Substitutions in a minibinder against an antirestriction protein

The target was an antirestriction protein from Oxalobacteraceae, possibly a single domain of it. The site was a largely helical surface, with neighbouring loops and a little strand, where hydrophobic side chains lay among charged ones.

Target sequence: MEDSNVLQLCAAGSGAGIVARKVTDEQERMLCLPRVGGARFPLLEPTVYGVMGEICASYDGGYWDFYTLSNGGFYMAPASEQVFHLCCDNYFERDVSADTAGLIATAYAYSELSFDAHGAPFARAYERLTAYIRQRADAASIYAALD

The starting binder, 65 residues long: MSERERLHAKLLELIDLLEAGRFDEAEEVLREIMRRRVQLSWVLPFRSKPGGPKAFIELYRRVVR

Structure prediction before any mutation:
């Protein structure tokens, strides 16, 4: 799944090895969002899509897979084998997989939504997502995009 | 104003109405959102049903506590 040349780190040194699971059931797809965003859950998807459009000039839509994390986190990523060229405002510029692009766009969206008066669920979602990112082989690249 | 910005504004209006308990007004805004060509996972189960907006509001009230 990950198209990366980085050495894969063993989970033995990480906190409990957080597992991502693709949500395939349409009803489950809809219901996982309130767990993430609380009262503001209707804003999550459009915010993620908006971020992706801002950081990826070639992005023009498409279907996104949803992933639940075993620590209660969540992210979404384009359902694509395509490589995405990202340009972030902090001058991060790199070709990344759809999965990595999704992690970045979702983290940006959580950060943006956490500033809202009712944004506490998104701050928690950000913390859970970064715990997952920390264990990934591409963690350094993702953190460079988020910095 | 872009289509993305217009959708975002409508979603904020919907949330404000739901939080204020103004459910008849929320239903009208939601019907408008459901007529759009939107890629929102929470819209799709309700969009093709005549009672879709009411069913969504019932779900929202149950899960947002």
């Amino acid at each position: 799944m990950e198209d990366s040349n980085v050495l894969q780190l063993c989970a033995a040194g990480s906190g409990a090895g957080i597992v991502a699971r693709k949500v395939t059931d349409e009803q489950e797809r809809m219901l996982c969002l309130p767990r993430v965003g609380g009262a503001r859950f209707p804003l999550l998807e459009p915010t993620v899509y908006g971020v992706m459009g801002e950081i990826c000039a070639s992005y023009d839509g498409g279907y996104w897979d949803f992933y639940t994390l075993s620590n209660g986190g969540f992210y979404m990523a384009p359902a694509s084998e395509q490589v995405f060229h990202l340009c972030c405002d902090n001058y991060f510029e790199r070709d990344v997989s759809a999965d990595t692009a999704g992690l970045i766009a979702t983290a940006y969206a959580y950060s943006e939504l956490s500033f809202d008066a009712h944004g506490a669920p998104f701050a928690r979602a950000y913390e859970r997502l970064t715990a997952y990112i920390r264990q990934r082989a591409d963690a350094a690249s993702i953190y460079a995009a988020l910095d | 104003m872009s289509e993305r910005e217009r959708l975002h504004a409508k979603l904020l209006e919907l949330i404000d109405l739901l939080e204020a308990g103004r459910f008849d007004e929320a239903e009208e805004v939601l019907r408008e959102i459901m007529r759009r060509r939107v890629q929102l996972s929470w819209v799709l189960p309700f969009r093709s049903k005549p009672g879709g907006p009411k069913a969504f509001i019932e779900l929202y009230r149950r899960v947002v506590r």

Nothing here was measured: every structure was computed, and every effect on binding was a model's judgement of the interface. All substitutions were made in the binder, each time on the running best, which at first was the starting design.

1. The first trial put arginine in place of His8 and threonine in place of Val64. His8 had only grazed target Leu43 and Thr47, while Val64 had rested on target Gly38, Ala39 and Phe41. Predicted binding was improved, and both substitutions were carried forward. Arg8, in helix 1, formed a hydrogen bond to target Thr47 and a salt bridge to target Glu112, while Thr64, in helix 4, stayed against target Ala39 and Phe41. Arginine's reach and charge plausibly helped, though neither change was tested alone.

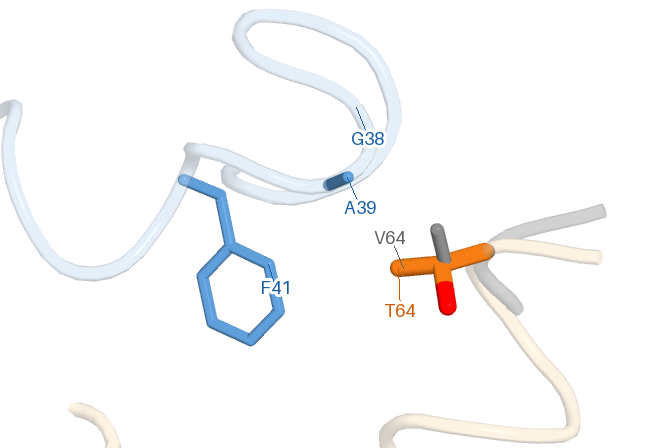
Threonine in place of Val64 near target Gly38, Ala39 and Phe41, with the old side chain gray, the new one orange and target residues blue. Here and below, any dashes link polar atoms that lie close in one sampled model; the text goes by what most predictions agree on, which may be fewer bonds.

2. In helix 1, alanine went in place of Arg4, which had hydrogen-bonded to the backbone of target Gly50, and lysine in place of Leu12, which had touched target Leu43. Predicted binding was essentially unchanged, and the running best stood. Ala4 made no lasting contact, but Lys12 still met target Leu43, probably through the hydrocarbon part of its side chain.

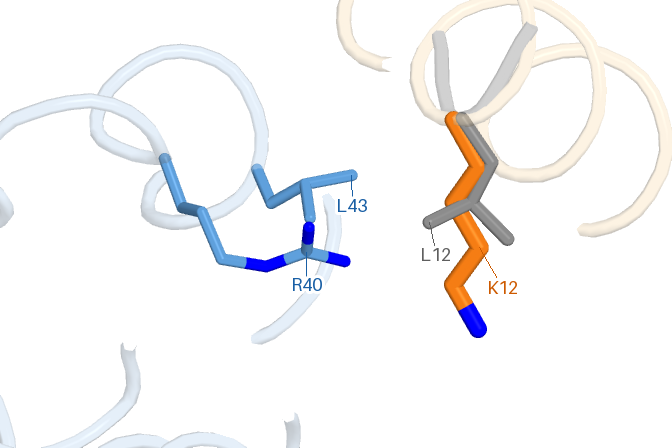
Lysine in place of Leu12, beside target Arg40 and Leu43.

3. Leucine was put in place of both Phe46, which had met target Met30 from helix 3, and Val63, which had met target Pro34 from helix 4. The design was predicted to bind worse and was dropped. Leu63 added target Leu31, but Leu46 fell short of the target, and binder Leu59 also lost target Met30. Uncovering that methionine may have been the cost.

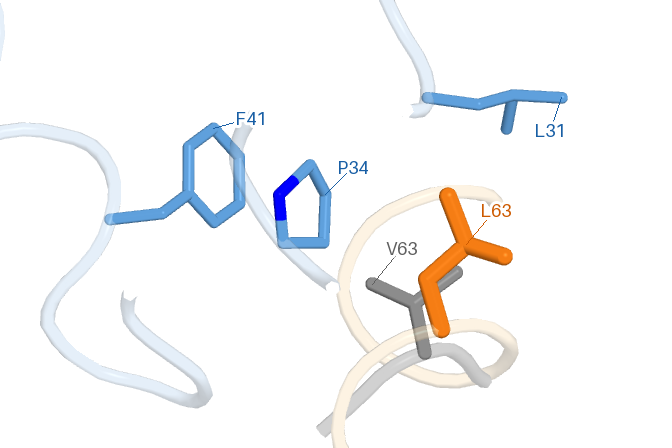
Leucine in place of Val63, with target Leu31, Pro34 and Phe41.

4. Next came tryptophan in place of Leu59, a helix 4 residue that had lain against target Met30 and Leu31. Predicted binding was stronger, and this became the running best. Trp59 spanned target Met30, Pro34 and Phe41, while binder Val63 took over target Leu31. The broad indole ring probably filled this hydrophobic patch more fully than leucine had.

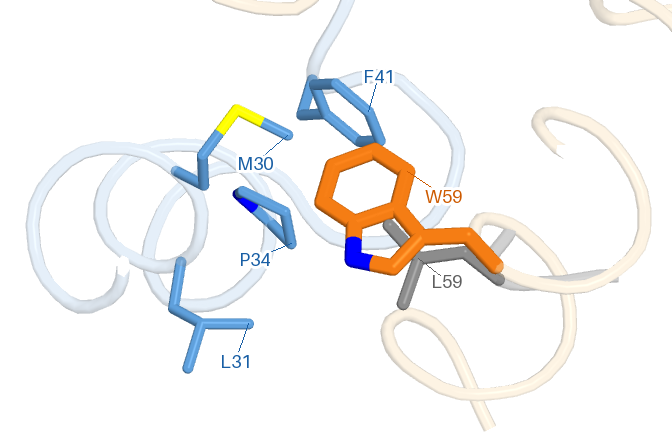
Tryptophan in place of Leu59, among target Met30, Leu31, Pro34 and Phe41.

5. Glutamate was tried in place of Gln39, a loop residue that had touched target Tyr49 and hydrogen-bonded to the backbone of target Gly62. Predicted binding stayed about level, so glutamine remained. Glu39 only skimmed the target, which suggested that the old contacts had contributed little.

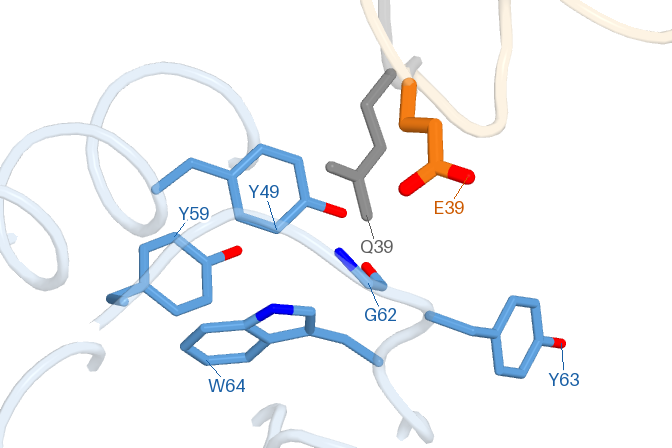
Glutamate in place of Gln39, near target Tyr49 and Gly62.

6. This trial put phenylalanine in place of both Leu11 and Leu12, histidine in place of Ser41 and tryptophan in place of Phe46. The leucines had covered target Pro42, Leu43 and Pro46, and Phe46 had brushed target Met30. Ser41, in helix 3, had touched target Phe66 and hydrogen-bonded to target Glu45 through both backbone and side chain. Predicted binding was sharply reduced, and nothing was kept. His41 reached target Arg29 but lost the side-chain hydrogen bond, Phe11 lost target Pro42, and the other rings gained nothing. Losing the serine hydroxyl or crowding the interface could each have contributed.

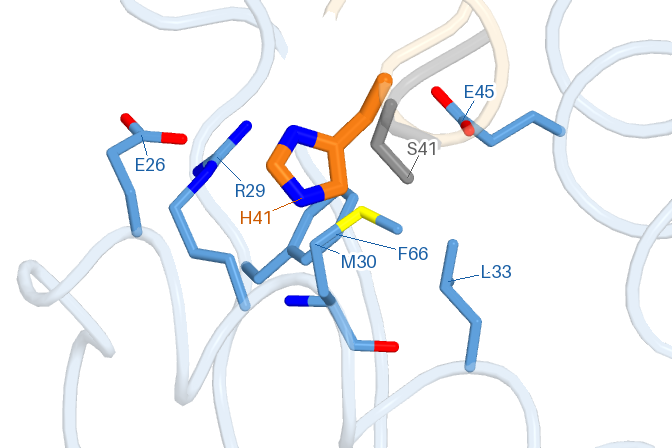
Histidine in place of Ser41, with target Arg29, Glu45 and Phe66.

7. Lysine went in place of Ser48, a helix 3 residue with no lasting hold on the target. The design was predicted to bind about as well as the running best, which stayed. Lys48 made no stable contact either, so its charge presumably had nothing to act on.

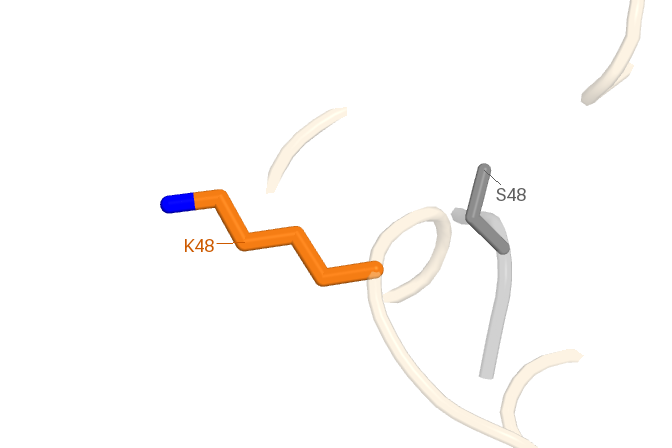
Lysine in place of Ser48, with no target residue near enough to draw.

8. Arginine was put in place of Leu40, which had leaned on target Pro46 from the loop, and glutamate in place of Pro45, which had met target Met30 from helix 3. By the model, this design was far less likely to bind, and it was discarded. The binder shifted: Arg40 reached target Tyr59 and Asp60, and binder Ser41 lost its hydrogen bonds to target Glu45. The new glutamate paired with target Arg29 but sat close to target Glu26 and Glu45. Charge repulsion and the loss of a hydrophobic loop contact were both plausible causes.

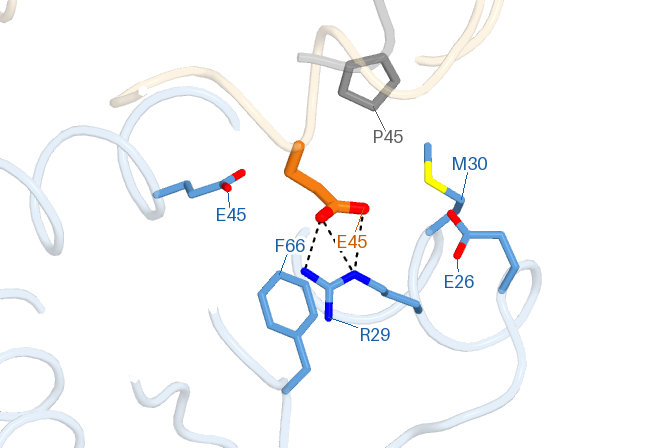
Glutamate in place of Pro45, with the old binder laid onto the new pose, near target Glu26, Arg29, Met30 and Glu45.

9. Tyrosine went in place of Arg4, which had touched target Gly50, and glutamate in place of Trp59, which had covered target Met30, Pro34 and Phe41. Predicted binding was about unchanged, and neither was adopted. Glu59 left the patch, and nearby helix 4 contacts loosened, but Tyr4 spread over target Pro46, Tyr49 and Gly50. Since tryptophan had helped on its own, gains along helix 1 may have offset its loss.

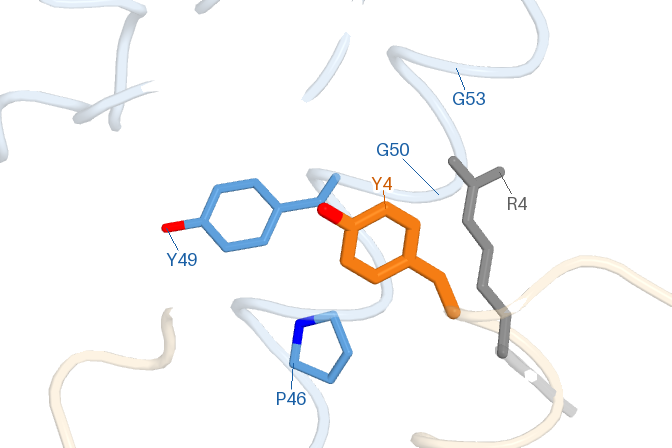
Tyrosine in place of Arg4, beside target Pro46, Tyr49 and Gly50.

10. The next trial put methionine in place of Val63, which had touched target Leu31 and Pro34, and tyrosine in place of Thr64, which had touched target Gly38, Ala39 and Phe41. Predicted binding was much weaker, and the running best stood. Met63 lost target Leu31, and Tyr64 hydrogen-bonded to the backbone of target Gly38 but lost target Phe41. Binder Tyr60 also gave up its hydrogen bond to the backbone of target Ala39. The larger side chains probably disturbed the seating of helix 4.

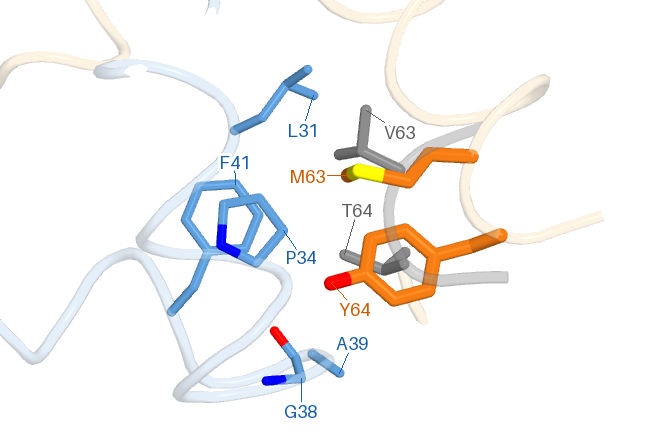
Tyrosine in place of Thr64 and methionine in place of Val63, with target Leu31, Pro34, Gly38, Ala39 and Phe41.

11. Alanine was tried in place of Asp16, a helix 1 residue without a regular partner on the target. Predicted binding hardly moved, and aspartate stayed. Ala16 had no partner either, so this position seemed to matter little to the interface.

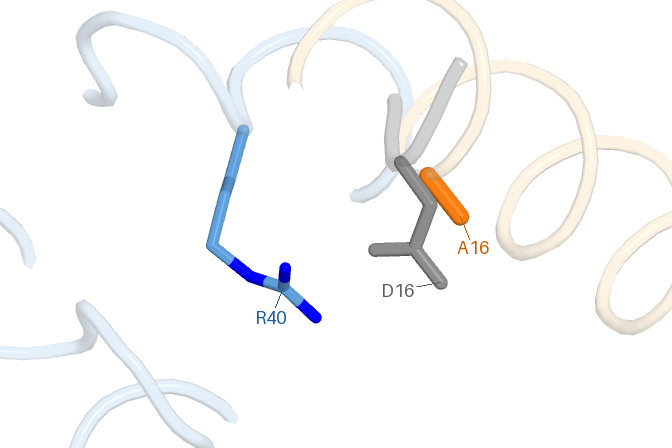
Alanine in place of Asp16, near target Arg40.

12. This trial combined glutamine in place of Glu19, histidine in place of Pro45, arginine in place of Lys54 and histidine in place of Arg61. Glu19 had grazed target Ala39 and His118, Pro45 had touched target Met30, and the other two, in helix 4, had made no lasting contact. The design was predicted to bind better, and all four were carried forward. His45 still met target Met30, Gln19 brushed target Ala39, and Arg54 and His61 stayed clear. Binder Leu40 gained target Glu45 and Tyr49, while some packing elsewhere was lost. The contacts offered no clear explanation.

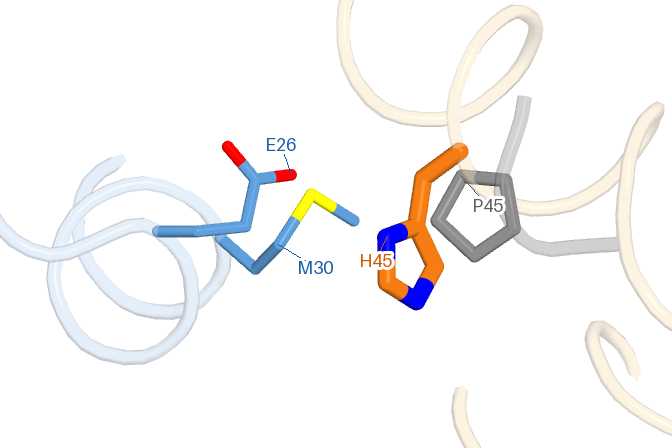
Histidine in place of Pro45, beside target Glu26 and Met30.

13. Glutamate went in place of Leu7, which had skimmed target Pro46 from helix 1, and isoleucine in place of Leu40, which had lain on target Glu45, Pro46 and Tyr49. Predicted binding was much the same, and neither was kept. Glu7 stayed peripheral, and Ile40 retained target Glu45 and Pro46, so a similar hydrophobic side chain appeared to serve in the loop.

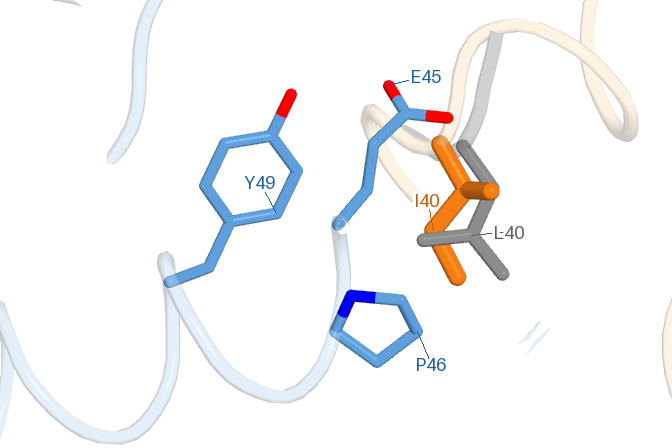
Isoleucine in place of Leu40, with target Glu45, Pro46 and Tyr49.

14. Proline was put in place of Gln39, by then only lightly touching the target, and valine in place of Thr64, which had met target Gly38, Ala39 and Phe41. Predicted binding was reduced, and the pair was dropped. Val64 kept the same partners and Pro39 had none, so the contacts explained little. Proline may have constrained the loop, or the threonine hydroxyl may have mattered.

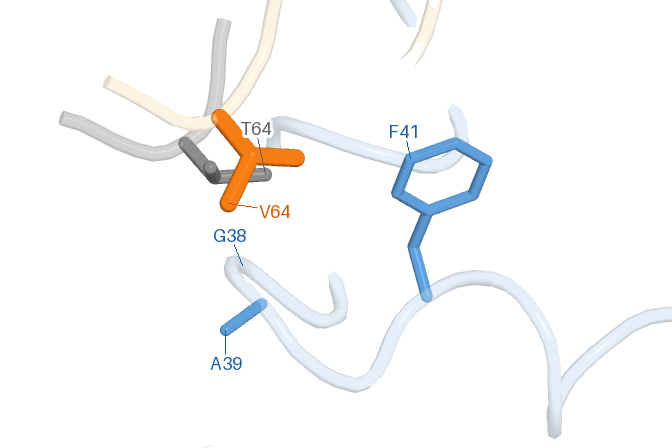
Valine in place of Thr64, against target Gly38, Ala39 and Phe41.

15. Then came lysine in place of Leu7, at the edge of target Pro46, and isoleucine in place of Leu12, on target Leu43. The model found the design about equally likely to bind, and the running best remained. Lys7 made no stable contact, and Ile12 still touched target Leu43, apparently doing leucine's job.

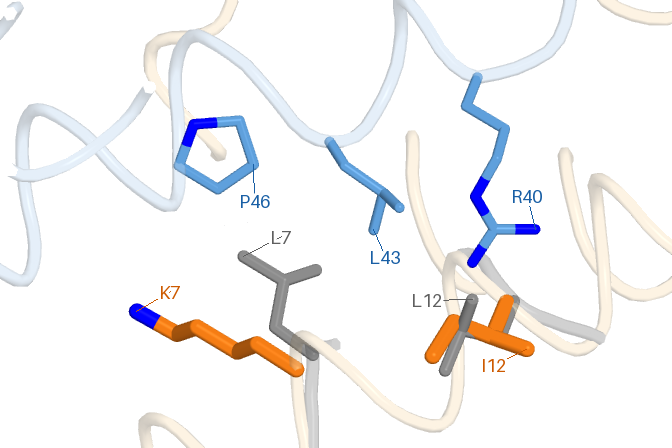
Isoleucine in place of Leu12 and lysine in place of Leu7, near target Arg40, Leu43 and Pro46.

16. Proline in place of Gln39 and valine in place of Thr64 returned, with the same starting contacts as in trial 14. They were joined by isoleucine in place of Leu40, which had met target Glu45, Pro46 and Tyr49, and tyrosine in place of His45, which had met target Met30. Predicted binding was roughly unchanged, and none was adopted. Pro39 now touched target Tyr49 instead of the residue at position 40, and Val64 kept threonine's partners. Tyr45 lay against target Glu26 and Met30 and hydrogen-bonded to target Gln27. Tyr45, Ile40 or both seemed to offset the cost seen in trial 14.

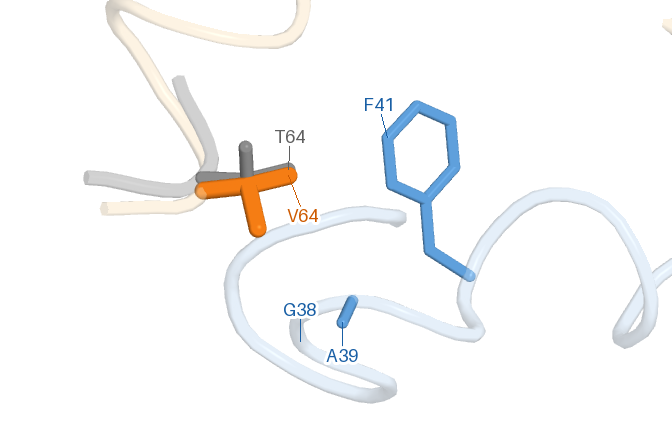
Valine in place of Thr64, shown with target Gly38, Ala39 and Phe41.

17. Threonine went in place of Arg4, phenylalanine in place of Leu7, and tyrosine in place of both Phe56 and Val63. Arg4 had touched target Gly50 and formed salt bridges with target Glu54 and Glu112, and Leu7 had grazed target Pro46. Phe56 had met target Phe41, and Val63 target Leu31 and Pro34. Predicted binding was weaker, and the set was dropped. Both tyrosines kept the old partners, but Thr4 and Phe7 made no lasting contact. Since alanine had been tolerated at position 4 in an earlier design, bulk at position 63 was as plausible a cause as the lost salt bridges.

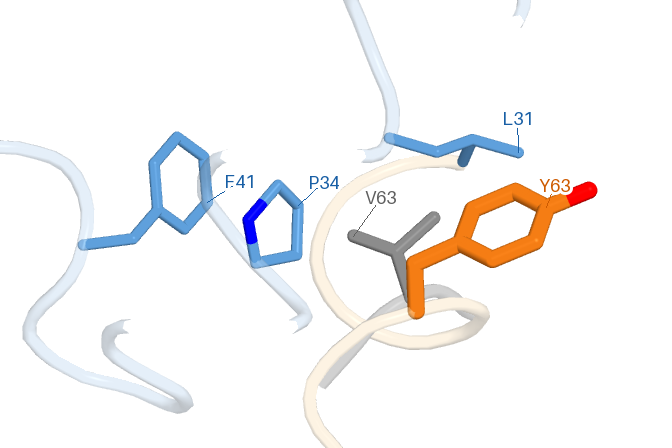
Tyrosine in place of Val63, beside target Leu31, Pro34 and Phe41.

The best design overall came from trial 12 and was predicted to bind far better than the start, with a confidently modelled interface. It carried Arg8, Gln19, His45, Arg54, Trp59, His61 and Thr64.

Final sequence: MSERERLRAKLLELIDLLQAGRFDEAEEVLREIMRRRVQLSWVLHFRSKPGGPRAFIEWYHRVTR

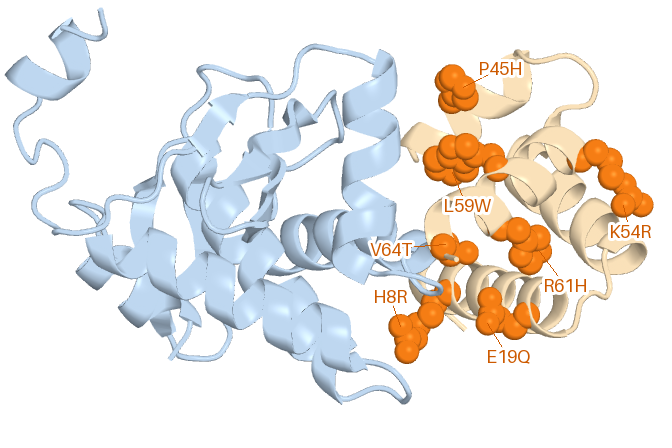
The whole final complex, with the target pale blue, the binder pale orange and the side chains that differ from the start as orange spheres.

What, then, did this target want? The predictions favored hydrophobic cover over target Met30, Leu31, Pro34 and Phe41, supplied by binder Trp42, Phe56, Trp59, Tyr60 and Val63. Tryptophan at 59 was the only substitution to improve predicted binding on its own. Aliphatic side chains at binder positions 11, 15 and 40 covered the target helix around Pro42, Leu43 and Pro46, while position 12 accepted leucine, isoleucine or lysine. The favored design also had polar anchors: a small serine at 41 bonded to target Glu45, Tyr60 bonded to the backbone of target Ala39, and arginines at 4 and 8 faced target Glu54, Glu112 and Asp116, though Arg4 was replaceable.

The predictions argued against larger side chains at binder positions 41, 63 and 64, a smaller one at 46, and arginine at 40 together with glutamate at 45. Each of those warnings came from combined substitutions, so none could be pinned on a single residue.